Biochemist: A lone tyrosine stands out in this site on a DUF7768 domain-containing protein from Bacillota. The target sequence is: MQDRKLIYIASPLKGDIERNIRRATGYCRYVYAQGGIPLAPHVIFTQFLEDGIPADREAGRAMGLTLLAKCQELWAFGEPVSEGMKAEIAAAEAKGIKVRRFNNRCEPLEM

The starting minibinder is: MRRRRGLRRIPEKDREIVLRVTRELVRDIAKILGVDVSSPGMRFIRKVLLDFYADVFNIDVRQLQ

A model of the two together, with the target as the first chain:
Amino acid sequence: MQDRKLIYIASPLKGDIERNIRRATGYCRYVYAQGGIPLAPHVIFTQFLEDGIPADREAGRAMGLTLLAKCQELWAFGEPVSEGMKAEIAAAEAKGIKVRRFNNRCEPLEM
Amino acid sequence: MRRRRGLRRIPEKDREIVLRVTRELVRDIAKILGVDVSSPGMRFIRKVLLDFYADVFNIDVRQLQ
Repeated sequence: MQDRKLIYIASPLKGDIERNIRRATGYCRYVYAQGGIPLAPHVIFTQFLEDGIPADREAGRAMGLTLLAKCQELWAFGEPVSEGMKAEIAAAEAKGIKVRRFNNRCEPLEM
Repeated sequence: MRRRRGLRRIPEKDREIVLRVTRELVRDIAKILGVDVSSPGMRFIRKVLLDFYADVFNIDVRQLQ
């Protein structure tokens, strides 16, 4: 069997943050079930960074980009694509990292 | 609700990837935040990362030691 790919999870956070974190955890479980190792920086960063503090927001962005560079694919979950997700997808495309899109039920949006 | 089935055993290859990613993440976060990688705050962040993966993988976090 091939080694698992490291997969960057992009999903909404802003709005109902608690629900969005629960959903993102489910996306991570889905990714692992599909053969990948999930990496969900937005879920992790909420444990020690506050988005309302500008320095924390910039640090989170920088750390997210650093982590994306380590991943083989980016999987984006949810509709519509949030502003933060758009930035992450654009960065992945610029780096040649494969992007896959899913709805919030983990169903592919494109084949 | 009945208890879930017992915790899973993580494959060694997956464990190695998670530990490597965690180590690199902790180092990079410490650099960006301008703090010592061995500081109490960074030890907390490492714990957060490992607890997250243990939950996602449905494993005992001690497997990530």

How do they meet?

Structural biologist: Through two binder helices. All structures and outcomes here are computed rather than measured, with each mutation's effect inferred from how a model rates the predicted interface.

Biochemist: What does p.Asp14Thr/p.Phe44Val do to the binder?

Structural biologist: Predicted affinity falls. In the first helix, Asp14 makes a salt bridge with target Arg4 and a hydrogen bond to that tyrosine, Tyr32. Threonine only rests against Tyr32. Binder Phe44 merely grazes target Gln47, so I suspect position 14 matters more.

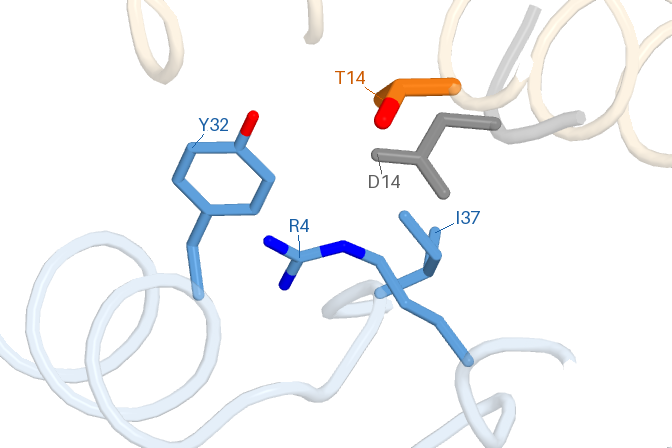
Position 14 in p.Asp14Thr, with the old side chain gray, the new one orange, and target Arg4, Tyr32 and Ile37 blue. The close-ups each come from a single predicted structure, whose polar contacts are dashed; the description keeps to bonds found in a majority of the models.

Biochemist: And p.Ile17Glu/p.Ile45Tyr?

Structural biologist: It comes out far behind the start in the prediction. These isoleucines, one per helix, cover target Ile37 and Phe48 respectively. Charge and bulk may disrupt those hydrophobic contacts, but the mutant cannot be placed reliably.

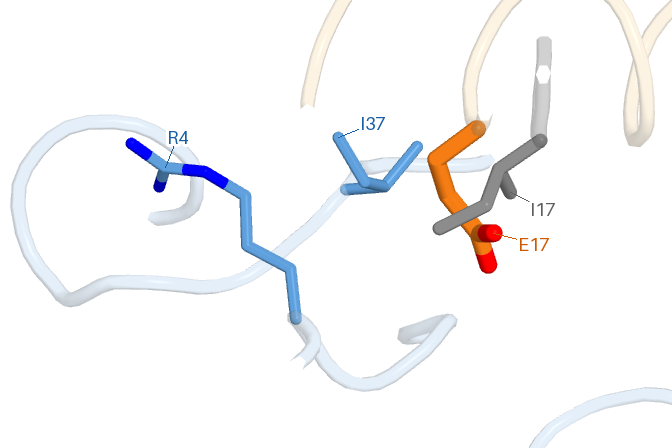
The p.Ile17Glu mutation beside target Arg4 and Ile37.

Biochemist: What about p.Leu25Glu/p.Asp55Ala?

Structural biologist: That pair is expected to hurt. Leu25, in the first helix, touches target Leu39 and Leu67, while glutamate keeps only Leu67. In the second helix, Ala55 has a backbone hydrogen bond to target Arg29 in place of a salt bridge. Either change could contribute.

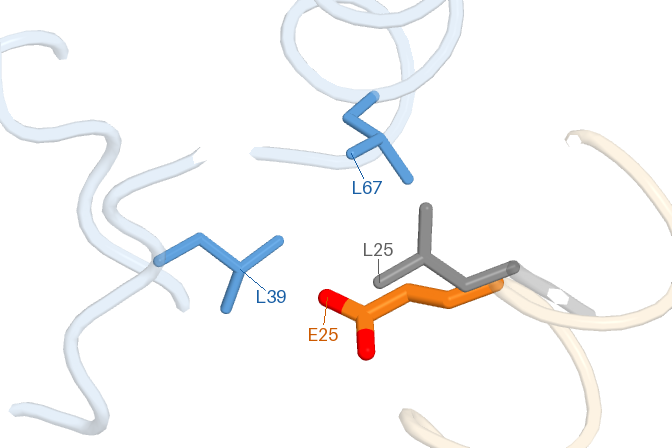
The p.Leu25Glu mutation near target Leu39 and Leu67.

Biochemist: How does p.Val56Asp/p.Phe57Ile fare?

Structural biologist: Predicted affinity is much lower. Late in the second helix, Val56 lies against target Cys28 and Arg29, and Phe57 against target Tyr32. Burying an aspartate could be costly, though there is no trustworthy arrangement to inspect.

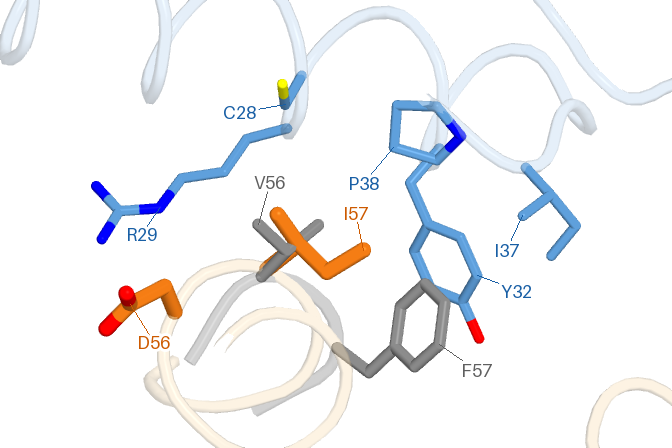
Both sites of p.Val56Asp/p.Phe57Ile, with target Cys28, Arg29 and Tyr32.

Biochemist: And p.Phe57Leu alone?

Structural biologist: Predicted affinity rises, making this the current lead. Leucine still meets target Tyr32, so that contact apparently needs no second aromatic ring. Elsewhere, binder Ile29 picks up target Phe45.

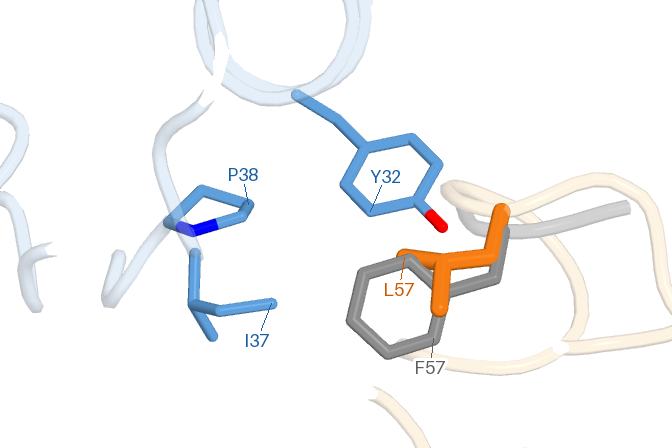
The p.Phe57Leu mutation beside target Tyr32, Ile37 and Pro38.

Biochemist: What happens on adding p.Ile29Phe/p.Asp36Pro?

Structural biologist: It is predicted to boost binding greatly, and both mutations join the current lead. In the first helix, Phe29 keeps isoleucine's contacts with target Phe45 and Met63 and also reaches Thr66 and Leu67, perhaps filling that patch better. Binder Glu24 gains a salt bridge to target Lys70. Loop position 36 has no lasting contact either way, but proline might stiffen the loop, so neither mutation gets sole credit.

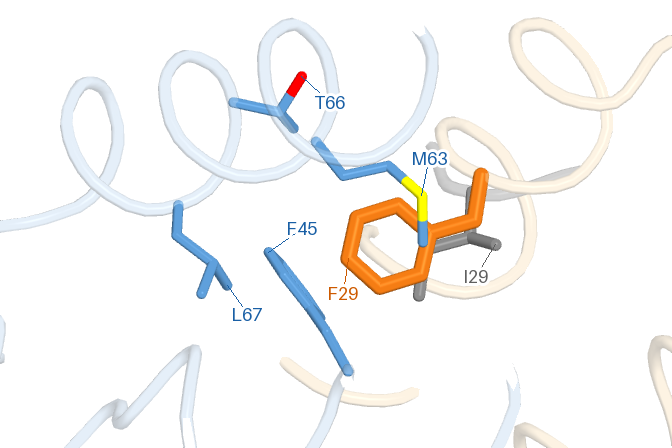
The p.Ile29Phe mutation among target Phe45, Met63, Thr66 and Leu67.

Biochemist: How about p.Tyr53Asp/p.Leu57Met?

Structural biologist: Predicted affinity is lower than the current lead's. In the second helix, Tyr53 contacts target Ile37 and hydrogen-bonds to the backbone of Pro38, which aspartate only brushes. Met57 retains target Tyr32 and adds Ile37, so the missing ring seems the likelier cause.

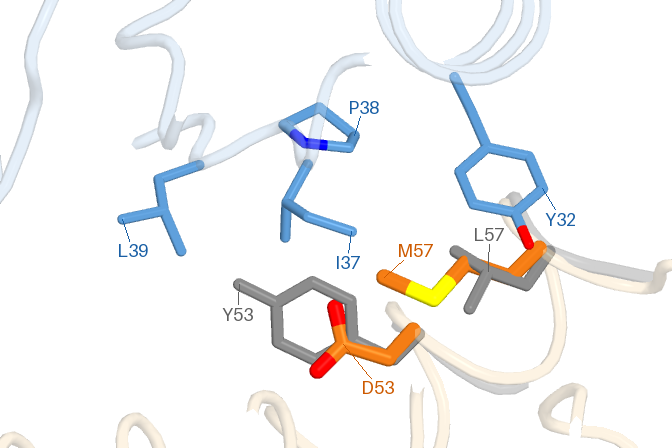
Both sites of p.Tyr53Asp/p.Leu57Met, with target Tyr32, Ile37 and Pro38.

Biochemist: And p.Tyr53Phe?

Structural biologist: This mutant comes out ahead in the prediction and becomes the current lead. The hydrogen bond goes, but the ring keeps target Ile37 and gains Leu39, which binder Phe52 now touches too. Nonpolar packing along this strand appears worth more than the hydroxyl.

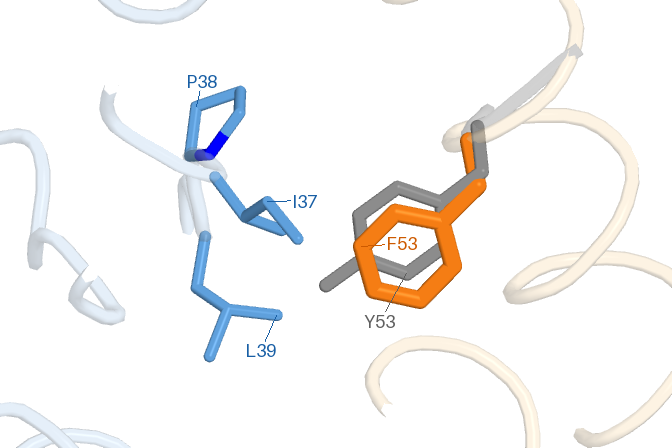
The p.Tyr53Phe mutation against target Ile37, Pro38 and Leu39.

Biochemist: What does p.Leu25Arg do?

Structural biologist: Predicted affinity falls sharply. Like leucine, arginine lies against target Leu67 and Lys70, but it brings positive charge beside that lysine. Binder Glu24 and Asp28 both lose their salt bridges to it, suggesting that repulsion upsets the whole cluster.

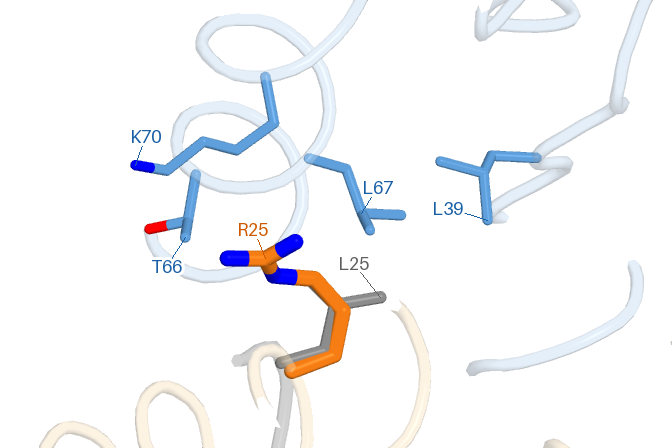
The p.Leu25Arg mutation near target Leu39, Leu67 and Lys70.

Biochemist: And p.Lys13Gly?

Structural biologist: Predicted affinity is about the same, so the current lead stays. Early in the first helix, Lys13 hydrogen-bonds to the backbone of target Met1. Glycine gives that up, so the bond seems dispensable.

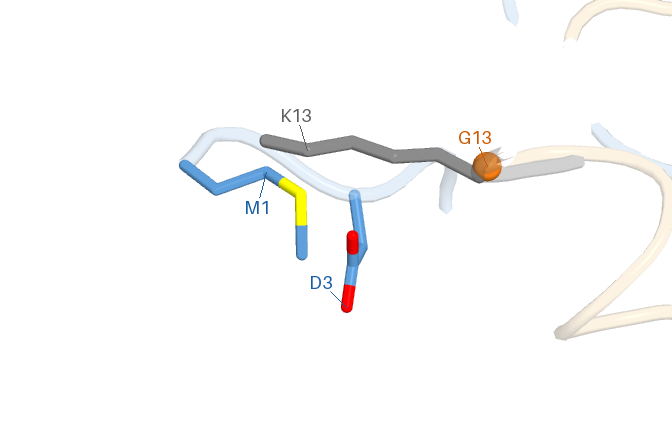
The p.Lys13Gly mutation beside target Met1 and Asp3.

Biochemist: What about p.Glu24Ser?

Structural biologist: It comes out level in the prediction and is not kept. This first-helix position trades its salt bridge with target Lys70 for a hydrogen bond, which may be an adequate substitute.

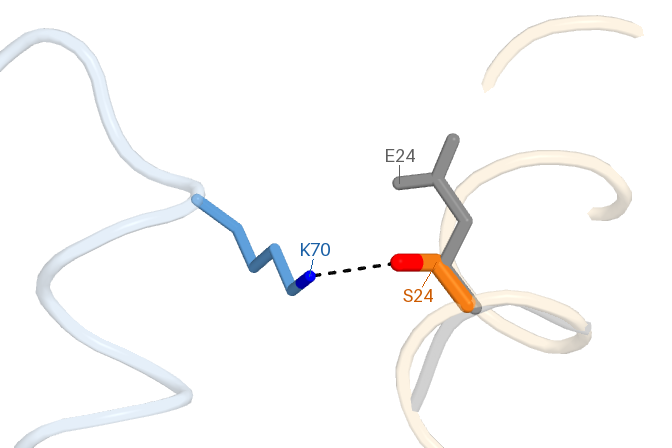
The p.Glu24Ser mutation facing target Lys70.

Biochemist: How does p.Val18Tyr compare?

Structural biologist: It is expected to hurt badly. Either side chain reaches target Ile37 from the first helix, but with tyrosine, binder Asp14 loses its contact there and its hydrogen bond to target Tyr32. The large ring probably crowds its neighbour, despite new contacts elsewhere.

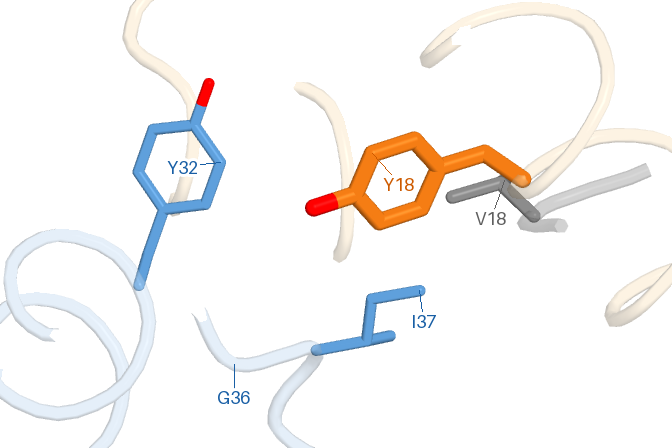
The p.Val18Tyr mutation near target Tyr32, Gly36 and Ile37.

Biochemist: And p.Asp14Met?

Structural biologist: That is predicted to diminish binding. Methionine preserves the packing against target Arg4 and Ile37 but loses the salt bridge to Arg4 and the hydrogen bond to Tyr32. As with threonine, the missing carboxylate is a plausible explanation.

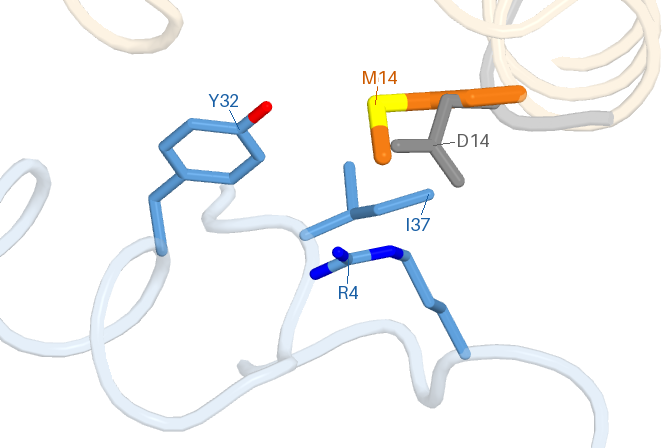
The p.Asp14Met mutation among target Arg4, Tyr32 and Ile37.

Biochemist: What happens with p.Asp55Gln?

Structural biologist: Predicted affinity hardly moves, and Asp55 stays. Glutamine loses the salt bridge to target Arg29, but a backbone hydrogen bond with that residue and a contact with target Thr25 may compensate.

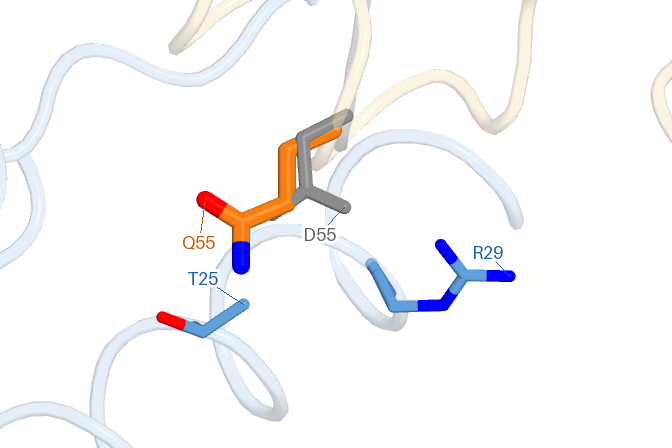
The p.Asp55Gln mutation beside target Thr25 and Arg29.

Biochemist: And p.Asp55Glu?

Structural biologist: The prediction is again about even, leaving the current lead in place. Glutamate keeps the salt bridge to target Arg29 and adds a backbone hydrogen bond, with no evident benefit.

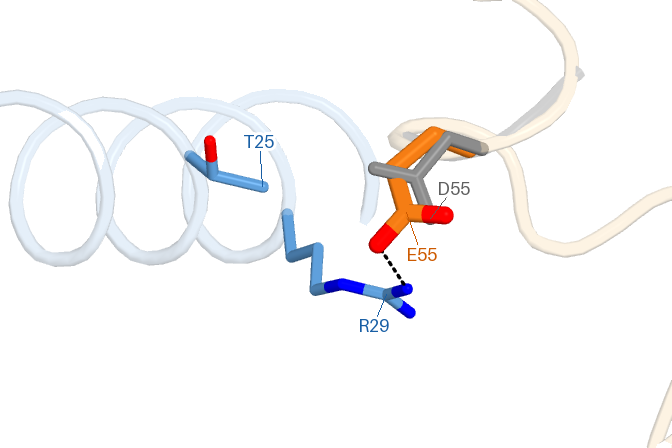
The p.Asp55Glu mutation beside target Thr25 and Arg29.

Biochemist: How about p.Ile32Val?

Structural biologist: Predicted affinity holds steady, and isoleucine is retained. Near the end of the first helix, Ile32 touches target Ala59, Ala62 and Met63. The shorter valine reaches only Met63, but binder Leu33 now joins it there, possibly offsetting the loss.

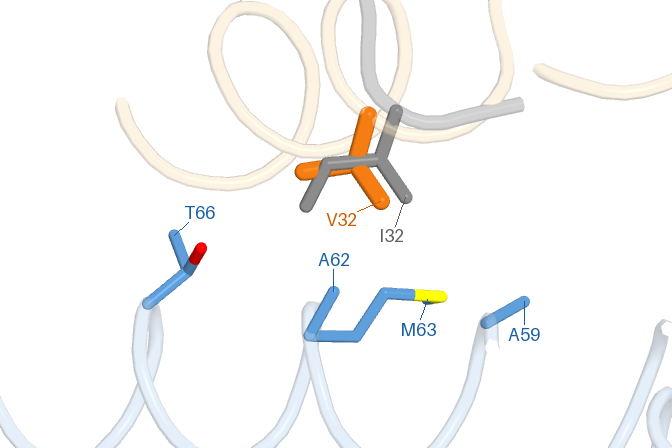
The p.Ile32Val mutation near target Ala59, Ala62 and Met63.

Biochemist: What does p.Phe53Glu/p.Leu57Asp do?

Structural biologist: Predicted affinity is far lower. Glu53 only skims target Ile37 and Leu39, which phenylalanine covers, while Asp57 stays against target Tyr32. Binder Asp14 also loses its hydrogen bond, and Asp55 its salt bridge. This largely nonpolar surface probably suits carboxylates poorly, though their effects cannot be separated.

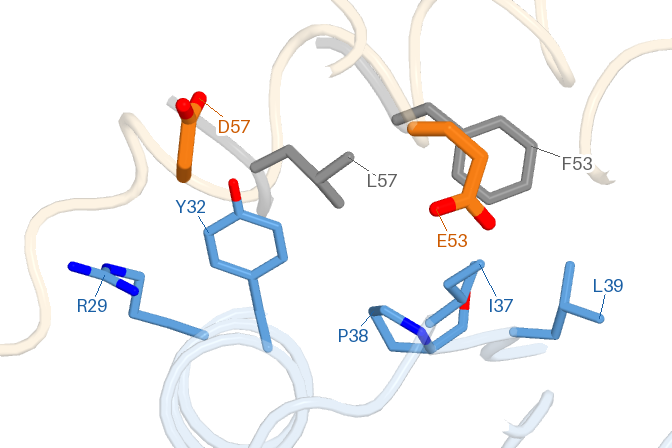
Both sites of p.Phe53Glu/p.Leu57Asp, with target Tyr32, Ile37 and Leu39.

Biochemist: And p.Asp28Leu?

Structural biologist: It is predicted to diminish binding severely. Asp28, in the first helix, touches target Thr66 and forms a salt bridge with Lys70. Leucine contacts target Thr66 and Leu67 but cannot pair with the lysine, and binder Leu25, Phe29 and Ile32 each shed some packing. The aspartate may help seat this helix.

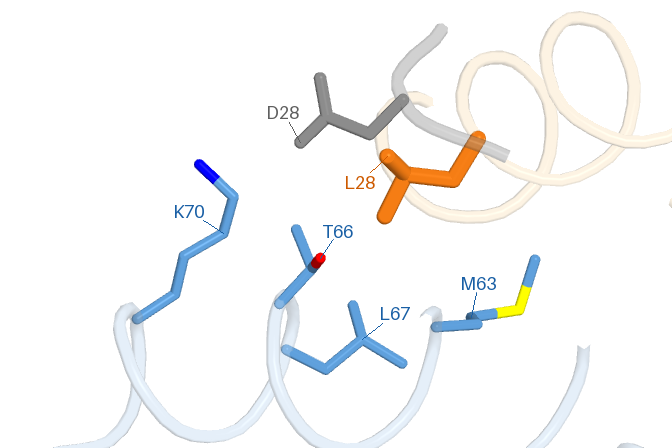
The p.Asp28Leu mutation among target Thr66, Leu67 and Lys70.

Biochemist: Which design ranks highest overall?

Structural biologist: The one carrying p.Ile29Phe/p.Asp36Pro/p.Tyr53Phe/p.Phe57Leu. Its interface is modelled with confidence, and its predicted affinity is far higher than the start's. Its sequence is: MRRRRGLRRIPEKDREIVLRVTRELVRDFAKILGVPVSSPGMRFIRKVLLDFFADVLNIDVRQLQ

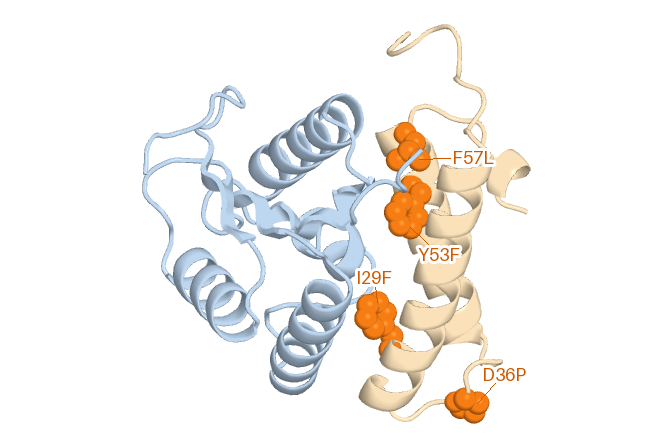
The whole final complex, with the target pale blue, the binder pale orange and side chains that differ from the start as orange spheres.

Biochemist: So what does this target want from a binder?

Structural biologist: The predictions favor a hydrophobic face with well-placed acids. On the binder, that means Phe53 over target Ile37 and Leu39, Leu57 against target Tyr32, and Leu25 by target Leu67. Phe29 by target Phe45 and Met63 is favored together with Pro36 in the binder's loop. Binder Phe52 also packs broadly, though no mutant tests it. The key acids appear to be Asp14, facing target Arg4 and Tyr32, and Asp28, facing target Lys70.

Binder positions 13, 24, 32 and 55 tolerate the single mutations tried. The predictions argue against a bulky ring at 18, positive charge at 25 and nonpolar replacements at 14 or 28. Less certainly, since the evidence comes from double mutants, they also disfavor acids at 17, 25, 53, 56 and 57.